Notebook: edits to an antibody Fv against a DUF4183 domain-containing protein

Target, a DUF4183 domain-containing protein from Bacillales: MPIIHRYFYIVTADLDLTNGVTLPATLFWNDNADNITEFTLFSPNGYVNLYINAVMQEGGIYTITPAALTIVPYNATLYRGTPIIIESLGFMTN
Starting design, an antibody Fv with heavy chain (HC) and light chain (LC): VH: EVQLVESGGGLVQPGGSLRLSCAASGFSVRNLKVHWVRQAPGKGLEWVASIISLADETSYADSVKGRFTISADTSKNTAYLQMNSLRAEDTAVYYCARQFGDKFDYWGQGTLVTVSS VL: DIQMTQSPSSLSASVGDRVTITCRASQSIGNYLAWYQQKPGKAPKLLIYSASSLQSGVPSRFSGSRSGTDFTLTISSLQPEDFATYYCQQLRTLPTTFGQGTKVEIK

Structure prediction before any mutation:
Amino acid sequence: MPIIHRYFYIVTADLDLTNGVTLPATLFWNDNADNITEFTLFSPNGYVNLYINAVMQEGGIYTITPAALTIVPYNATLYRGTPIIIESLGFMTN
Amino acid sequence: EVQLVESGGGLVQPGGSLRLSCAASGFSVRNLKVHWVRQAPGKGLEWVASIISLADETSYADSVKGRFTISADTSKNTAYLQMNSLRAEDTAVYYCARQFGDKFDYWGQGTLVTVSS
Amino acid sequence: DIQMTQSPSSLSASVGDRVTITCRASQSIGNYLAWYQQKPGKAPKLLIYSASSLQSGVPSRFSGSRSGTDFTLTISSLQPEDFATYYCQQLRTLPTTFGQGTKVEIK
């Protein structure tokens, strides 16, 4: 049975990615519109998807920990209003 | 090239105050987490404080809560550690380090703080 | 707080020897463990992150492994420049904590 947690953030001011950026979990809210303190991660019995502006990102462009999402250096800007979604999937038996 | 340079260390009497600076280049102090880590002479490493200015988030070790304040000036790309009510056990080399994901990949050279009468 | 117990506290070895340093966490930290090298008068230098990932620019003779809450740093063939003190660090939770260090001396 899959367990799915989704976490949402809307970029509040333009973010220059040139040297990387860390977005703490405390910036995100869940499906109940509650702010969170940590991401729930299910490694190794699960995985994470990252969506930036509704586009799924390859796993090599970010690192996720329970405390934060870190995006690697990239020559781009995330503009204010850009939605960022983290989807954490786990699998439970019984 | 990522670089961190600490300054502001020196000799201070117990109960005194001192302000350390960590000037960063090659990344934004606003966008990545910056930490202070100290090392007493001949001893191991002890985490002191951290800041991520993007989220206005600070954290402190219990040994320094209420006495030390971490801050940043993003226009100068510099983090600070304001140390008040200093004690002899605060004597250490103070390093700043950046966190990238799950690693502290760059460290400054350290600045020595000596608390002695 | 998560305590990191590092062993041995010191060791002596010859150039070419295989050296193993261990670190034990007081509770589960997953793979959120890093290893550092520190030479006298210098800042720590990152060697290994995520328990087993080699940092860019670090020689391949350094490796890390995990078994549960036990973590190992291995130097496969000790070189003269490897004389230093080594620290582990857990990054699972704040306060991030370090082992007490292992001093490696060249015979």

The structures and the binding outcomes below were all computed, not measured; plausible as they may be, they remain predictions.

1. The first design carried a single edit in CDR-H2, HC Leu54Gln (residues are numbered sequentially along each chain). Predicted affinity fell by a large margin, and the starting design stayed the current lead. In the lead, HC Leu54 sat against two leucines of the target, Leu15 and Leu23. With glutamine there, the model could not settle on a trustworthy placement for the binder. A likely reason is polarity: an amide is a poor substitute for a greasy side chain between two leucines.

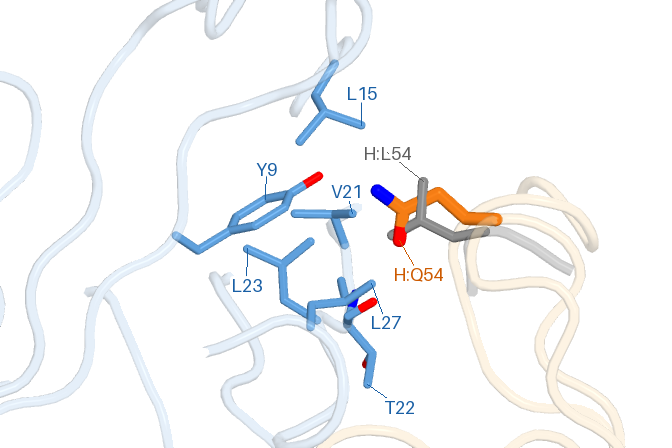
HC Leu54Gln in close-up, with the old side chain in gray, the new one in orange, and target residues including Leu15, Val21 and Leu23 in blue. Dashes in these pictures mark polar contacts in a single prediction; only those that persist from model to model count as bonds in the text.

2. The next design changed three neighbors in CDR-L3: LC Arg92Tyr/Thr93Ser/Leu94Val. It was a better predicted binder and became the current lead. LC Arg92 had paired its positive charge with the target's Glu38 while also resting on Pro66. Tyrosine gave up the salt bridge but kept Pro66, perhaps because an aromatic ring suits a proline surface. LC positions 93 and 94 had no steady target contact before or after. On the other chain, HC Asp102 gained a contact with the target's Thr63. The three edits came together, so the gain cannot be assigned to any one of them.

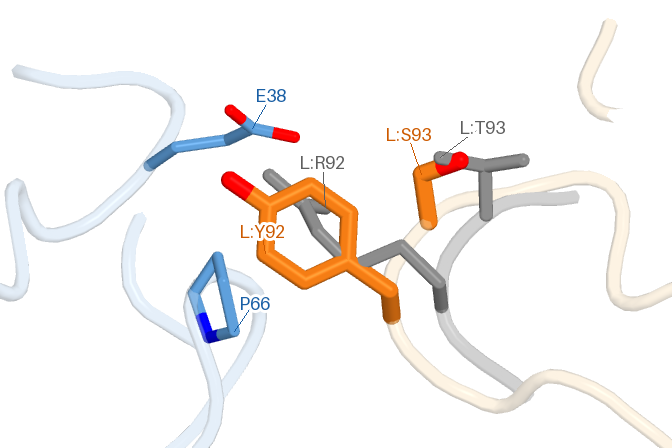
LC Arg92Tyr and Thr93Ser, shown with target residues Glu38 and Pro66.

3. HC Gly101Leu placed a bulky side chain in CDR-H3. Predicted affinity decreased sharply, and the current lead was kept. HC Gly101 had made only marginal contact with the target's Thr63, Thr65 and Thr70. The leucine variant had no reliable modelled placement at all. Size is the probable cause: glycine has no side chain, and the space beside these threonines may not admit a large one.

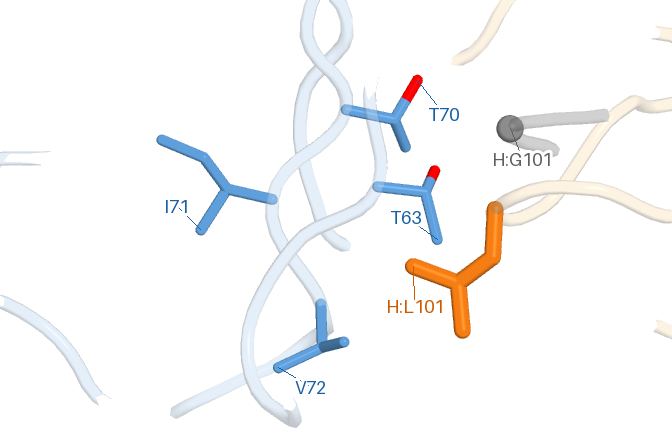
HC Gly101Leu, shown with target residues Thr63, Thr70, Ile71 and Val72.

4. HC Arg30Pro, in CDR-H1, made a poorer predicted binder, and the edit was not carried forward. HC Arg30 had only grazed the target's Leu15, and proline had no steady contact with the target. Losing so slight a touch hardly explains the drop. Proline also restricts the backbone, which may have disturbed the loop, but the contacts do not show this.

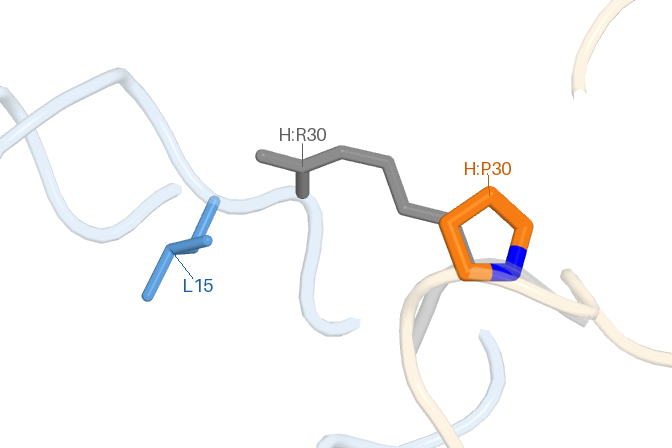
HC Arg30Pro, shown with target residue Leu15.

5. HC Gly26Ala/Ser28Ala/Leu54Thr combined two edits in CDR-H1 with one in CDR-H2. The result was a far poorer predicted binder, and the lead stood. In the current lead, HC Leu54 rested on the target's Leu23, HC Gly26 came only marginally near Asn19, and HC Ser28 had no steady contact. None of the three replacements could be placed with confidence. Threonine is smaller and more polar than leucine, so the loss of greasy surface against Leu23 may have contributed. The design does not separate that from the two alanine edits.

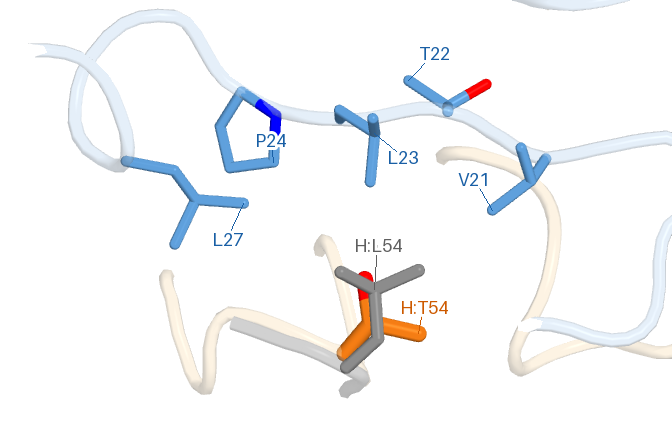
HC Leu54Thr, shown with target residues Val21, Thr22, Leu23, Pro24 and Leu27.

6. HC Leu54Gln was tried again, this time on the current lead with its altered CDR-L3. Predicted affinity fell once more, though less steeply than on the starting design, and leucine was retained. This time the binder could be placed: HC Gln54 lay against the target's Leu15, where HC Leu54 had lain against Leu23. One leucine contact was exchanged for another, so the count of partners does not explain the loss. The polar amide is again the likelier reason, since it gains little from a hydrophobic neighbor.

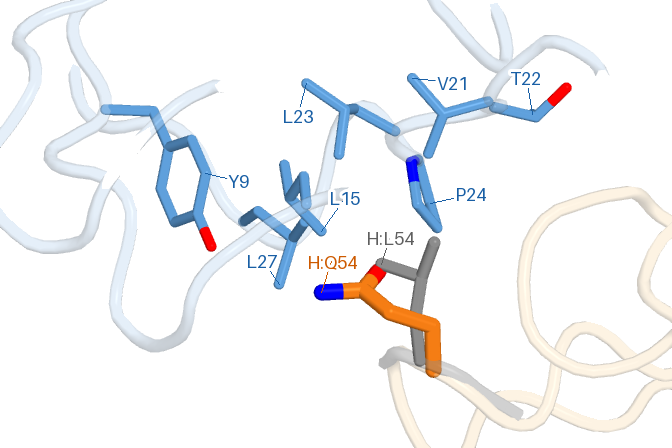
HC Leu54Gln on the later lead, shown with target residues including Leu15, Leu23 and Leu27.

7. HC Leu54Val/Glu57Asp/Gly101Phe spread three edits over CDR-H2 and CDR-H3. Predicted affinity dropped heavily, and none of the edits was kept. Before the change, HC Leu54 touched the target's Leu23, HC Glu57 rested on Pro24 and hydrogen-bonded to Thr26, and HC Gly101 made faint contact with Thr63, Thr65 and Thr70. None of these contacts could be confirmed in the variant, which lacked a dependable pose. Bulk at HC position 101 is a reasonable suspect, since leucine there had failed by itself. Shortening the side chains at 54 and 57 may also have cost something.

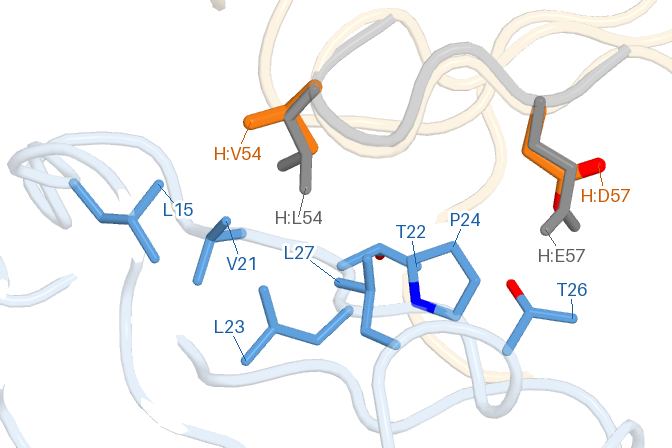
HC Leu54Val and Glu57Asp, laid onto the earlier design's pose, with target residues including Leu15, Leu23, Pro24 and Thr26.

8. HC Asn31Met/Lys33Tyr and LC Ser53Asn altered CDR-H1 and CDR-L2 together. Predicted affinity rose, and this became the current lead. HC Asn31 had used its side chain to hydrogen-bond to the backbone of the target's Asp16. Methionine lost that bond but kept the contact with Val21, added Leu15, and preserved the backbone-to-backbone hydrogen bond with Thr22. HC Lys33 had no steady contact, whereas HC Tyr33 lay on Thr22, which HC Ile52 now also touched. HC Glu57 lost its contact with Pro24. LC position 53 stayed clear of the target. More nonpolar and aromatic surface against this strand may explain the gain, though the edits were not tested apart.

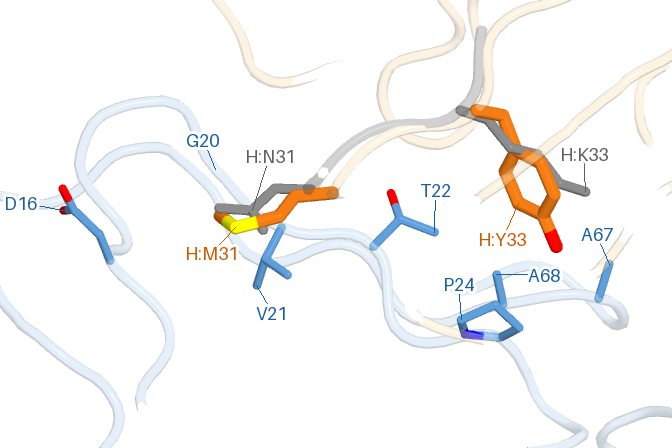
HC Asn31Met and Lys33Tyr, shown with target residues including Asp16, Val21, Thr22 and Pro24.

9. LC Pro95Thr was a lone edit in CDR-L3. It gave a better predicted binder and was carried forward as the current lead. Neither LC Pro95 nor LC Thr95 had a steady contact with the target, so the contacts do not account for the improvement. An indirect effect on the loop's shape is possible, since threonine lacks proline's backbone constraint, but that is a guess.

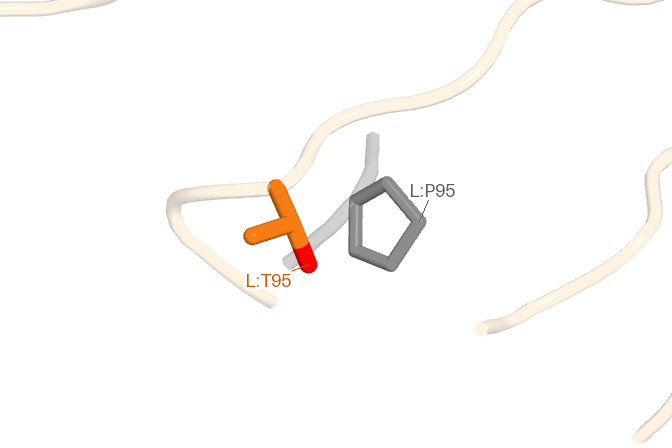
LC Pro95Thr, with no target residue close enough to be drawn.

10. HC Gly26Ala/Tyr33Arg and LC Tyr32Phe changed both chains at once. This was a poorer predicted binder, and the lead did not change. HC Tyr33 had rested on the target's Thr22; arginine made only faint contacts with Pro24, Ala67 and Ala68, and HC Ile52 lost Thr22 as well. LC Phe32 could no longer make the hydrogen bond that LC Tyr32 made to the backbone of Ile64, but it still lay on Thr65 and Pro66 and added Leu41. HC position 26 kept its marginal touch on Asn19. Replacing an aromatic ring with a charged chain at HC position 33 may be what hurt, but this design alone cannot prove it.

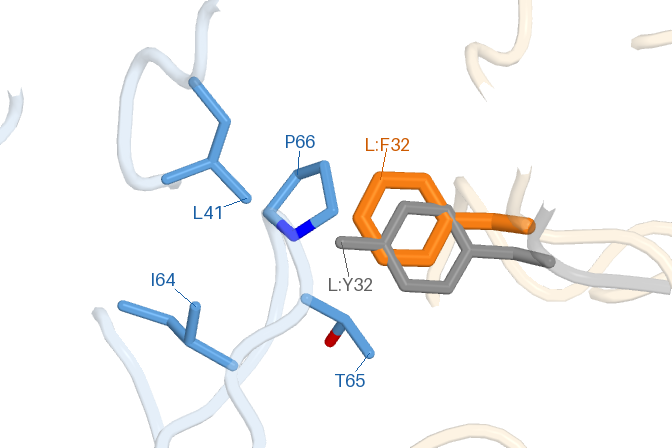
LC Tyr32Phe, shown with target residues Leu41, Ile64, Thr65 and Pro66.

11. HC Gly26Ser, at the start of CDR-H1, left predicted affinity about where it was, and glycine was kept. Both residues came only marginally near the target's Asn19. A small side chain at the rim of the interface would be expected to matter little, which fits the flat result.

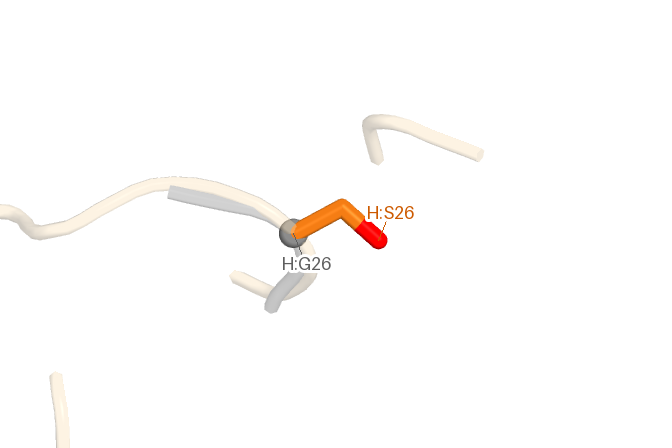
HC Gly26Ser, with no target residue close enough to be drawn.

12. HC Phe100Tyr added one hydroxyl group to a CDR-H3 side chain. Predicted affinity decreased, and phenylalanine stayed in the lead. Both rings contacted the same target residues, Thr70, Val72 and Pro73, so the list of contacts does not reveal the cost. The added polarity may be unwelcome beside valine and proline.

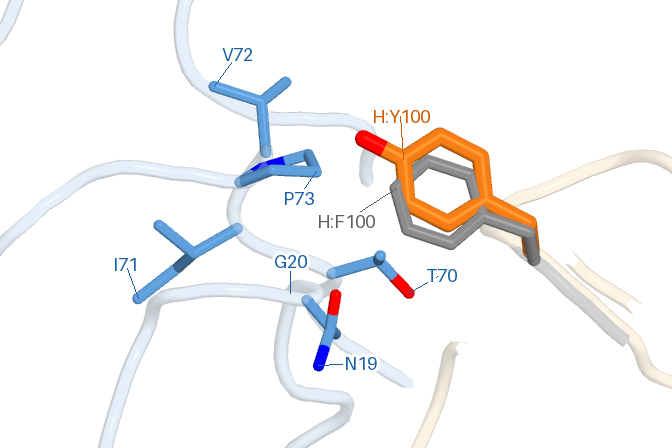
HC Phe100Tyr, shown with target residues including Thr70, Val72 and Pro73.

13. HC Leu32Gln exchanged a greasy CDR-H1 side chain for a polar one. The predicted affinity was essentially unchanged, and the current lead was kept. HC Leu32 had rested on the target's Val21. Glutamine held that contact and added a hydrogen bond to Thr22, which may have offset the loss of hydrophobic surface.

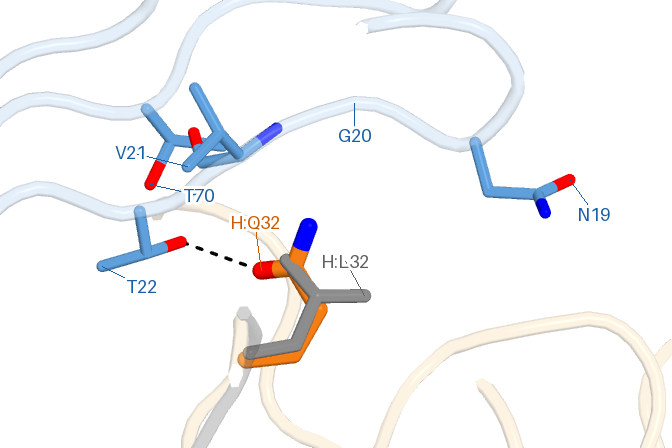
HC Leu32Gln, shown with target residues including Val21, Thr22 and Thr70.

14. LC Tyr32Phe, seen earlier as part of a group, was now made alone in CDR-L1. It was neither a better nor a poorer predicted binder to any clear degree, and tyrosine was kept. The hydrogen bond to the backbone of the target's Ile64 disappeared, while the contacts with Ile64, Thr65 and Pro66 remained and Leu41 joined them. The extra nonpolar contact may have balanced the lost bond. The result also suggests that the earlier group's decline came mostly from its heavy-chain edits.

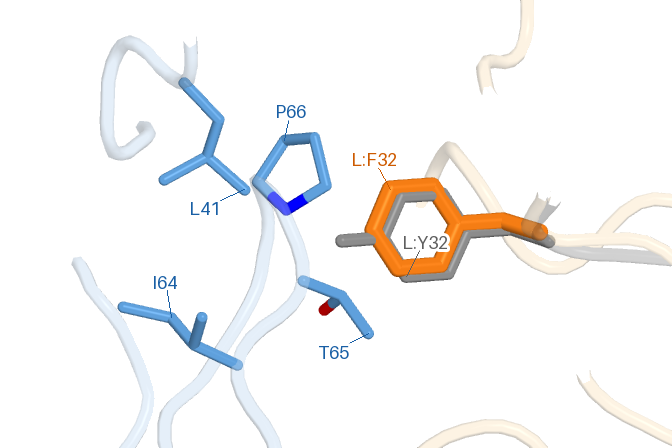
LC Tyr32Phe made alone, shown with target residues Leu41, Ile64, Thr65 and Pro66.

15. HC Leu32Met and LC Tyr32Arg/Leu91Ile were combined in one design. Predicted affinity fell very far, and the lead remained in place. HC Leu32 had touched the target's Val21, LC Tyr32 had bonded to the backbone of Ile64 and lain on Ile64, Thr65 and Pro66, and LC Leu91 had barely reached Thr65. No convincing pose emerged for the variant. Swapping an aromatic ring for a charged chain at LC position 32 is the most drastic of the three changes and a plausible cause, but no design isolated it.

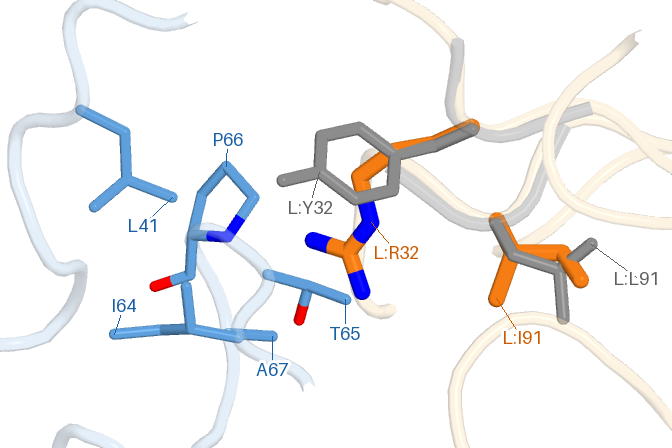
LC Tyr32Arg and Leu91Ile, laid onto the earlier design's pose, with target residues including Ile64, Thr65 and Pro66.

16. HC Leu32Phe returned to the same CDR-H1 position with an aromatic ring. Predicted affinity barely moved, and leucine was retained. Phenylalanine kept the target's Val21 and also reached Asn19 and Gly20, as its larger size would allow. The wider contact brought no clear predicted benefit.

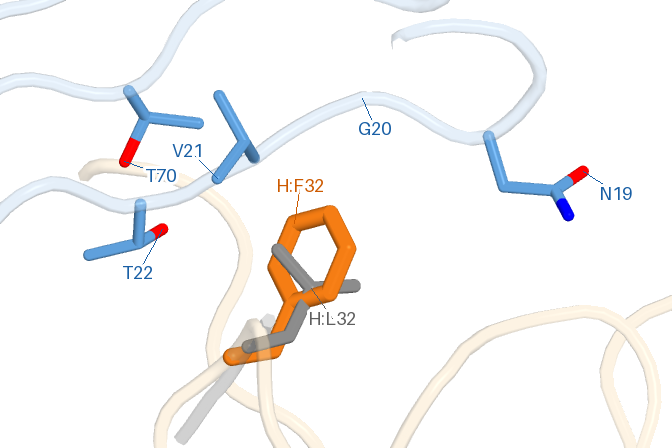
HC Leu32Phe, shown with target residues including Asn19, Gly20 and Val21.

The best design overall was the lead set by LC Pro95Thr. It combines HC Asn31Met/Lys33Tyr with LC Ser53Asn/Arg92Tyr/Thr93Ser/Leu94Val/Pro95Thr, and it is a far better predicted binder than the starting design.

Final design: VH: EVQLVESGGGLVQPGGSLRLSCAASGFSVRMLYVHWVRQAPGKGLEWVASIISLADETSYADSVKGRFTISADTSKNTAYLQMNSLRAEDTAVYYCARQFGDKFDYWGQGTLVTVSS VL: DIQMTQSPSSLSASVGDRVTITCRASQSIGNYLAWYQQKPGKAPKLLIYSASNLQSGVPSRFSGSRSGTDFTLTISSLQPEDFATYYCQQLYSVTTTFGQGTKVEIK

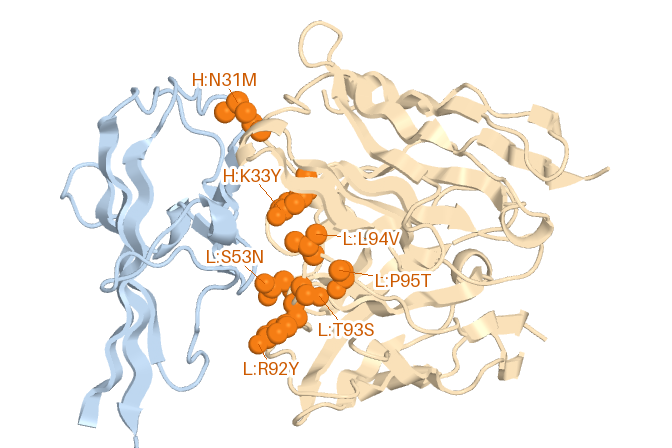
The whole final complex, with the target in pale blue, the binder in pale orange, and the side chains that differ from the start as orange spheres.

What this target wants from a binder, as far as the predictions go, is a mostly nonpolar and aromatic surface. In CDR-H1, they favor methionine at HC position 31 and tyrosine at 33, lying along Leu15, Val21 and Thr22 of the target, although these two edits arrived together. HC position 32 is forgiving: leucine, glutamine and phenylalanine scored alike. Proline at HC position 30 is best avoided.

In CDR-H2, leucine is favored at HC position 54. Glutamine was poorer both times, while threonine and valine appeared only in groups that failed. HC Ile52, Ala55 and Glu57 also touch the target around Thr22 to Leu27, but no edit tested any of them alone.

In CDR-H3, the predictions favor phenylalanine over tyrosine at HC position 100, against Thr70, Val72 and Pro73. They favor keeping glycine at 101, where leucine alone was very costly.

On the light chain, an aromatic residue suits position 32, beside Ile64, Thr65 and Pro66, and tyrosine or phenylalanine serves equally well. Arginine there is a risk, though it was tried only in company. Tyrosine at LC position 92 keeps the contact with Pro66, and its salt bridge to Glu38 proved dispensable within that group of edits. Threonine at LC position 95 is favored for reasons the contacts do not show.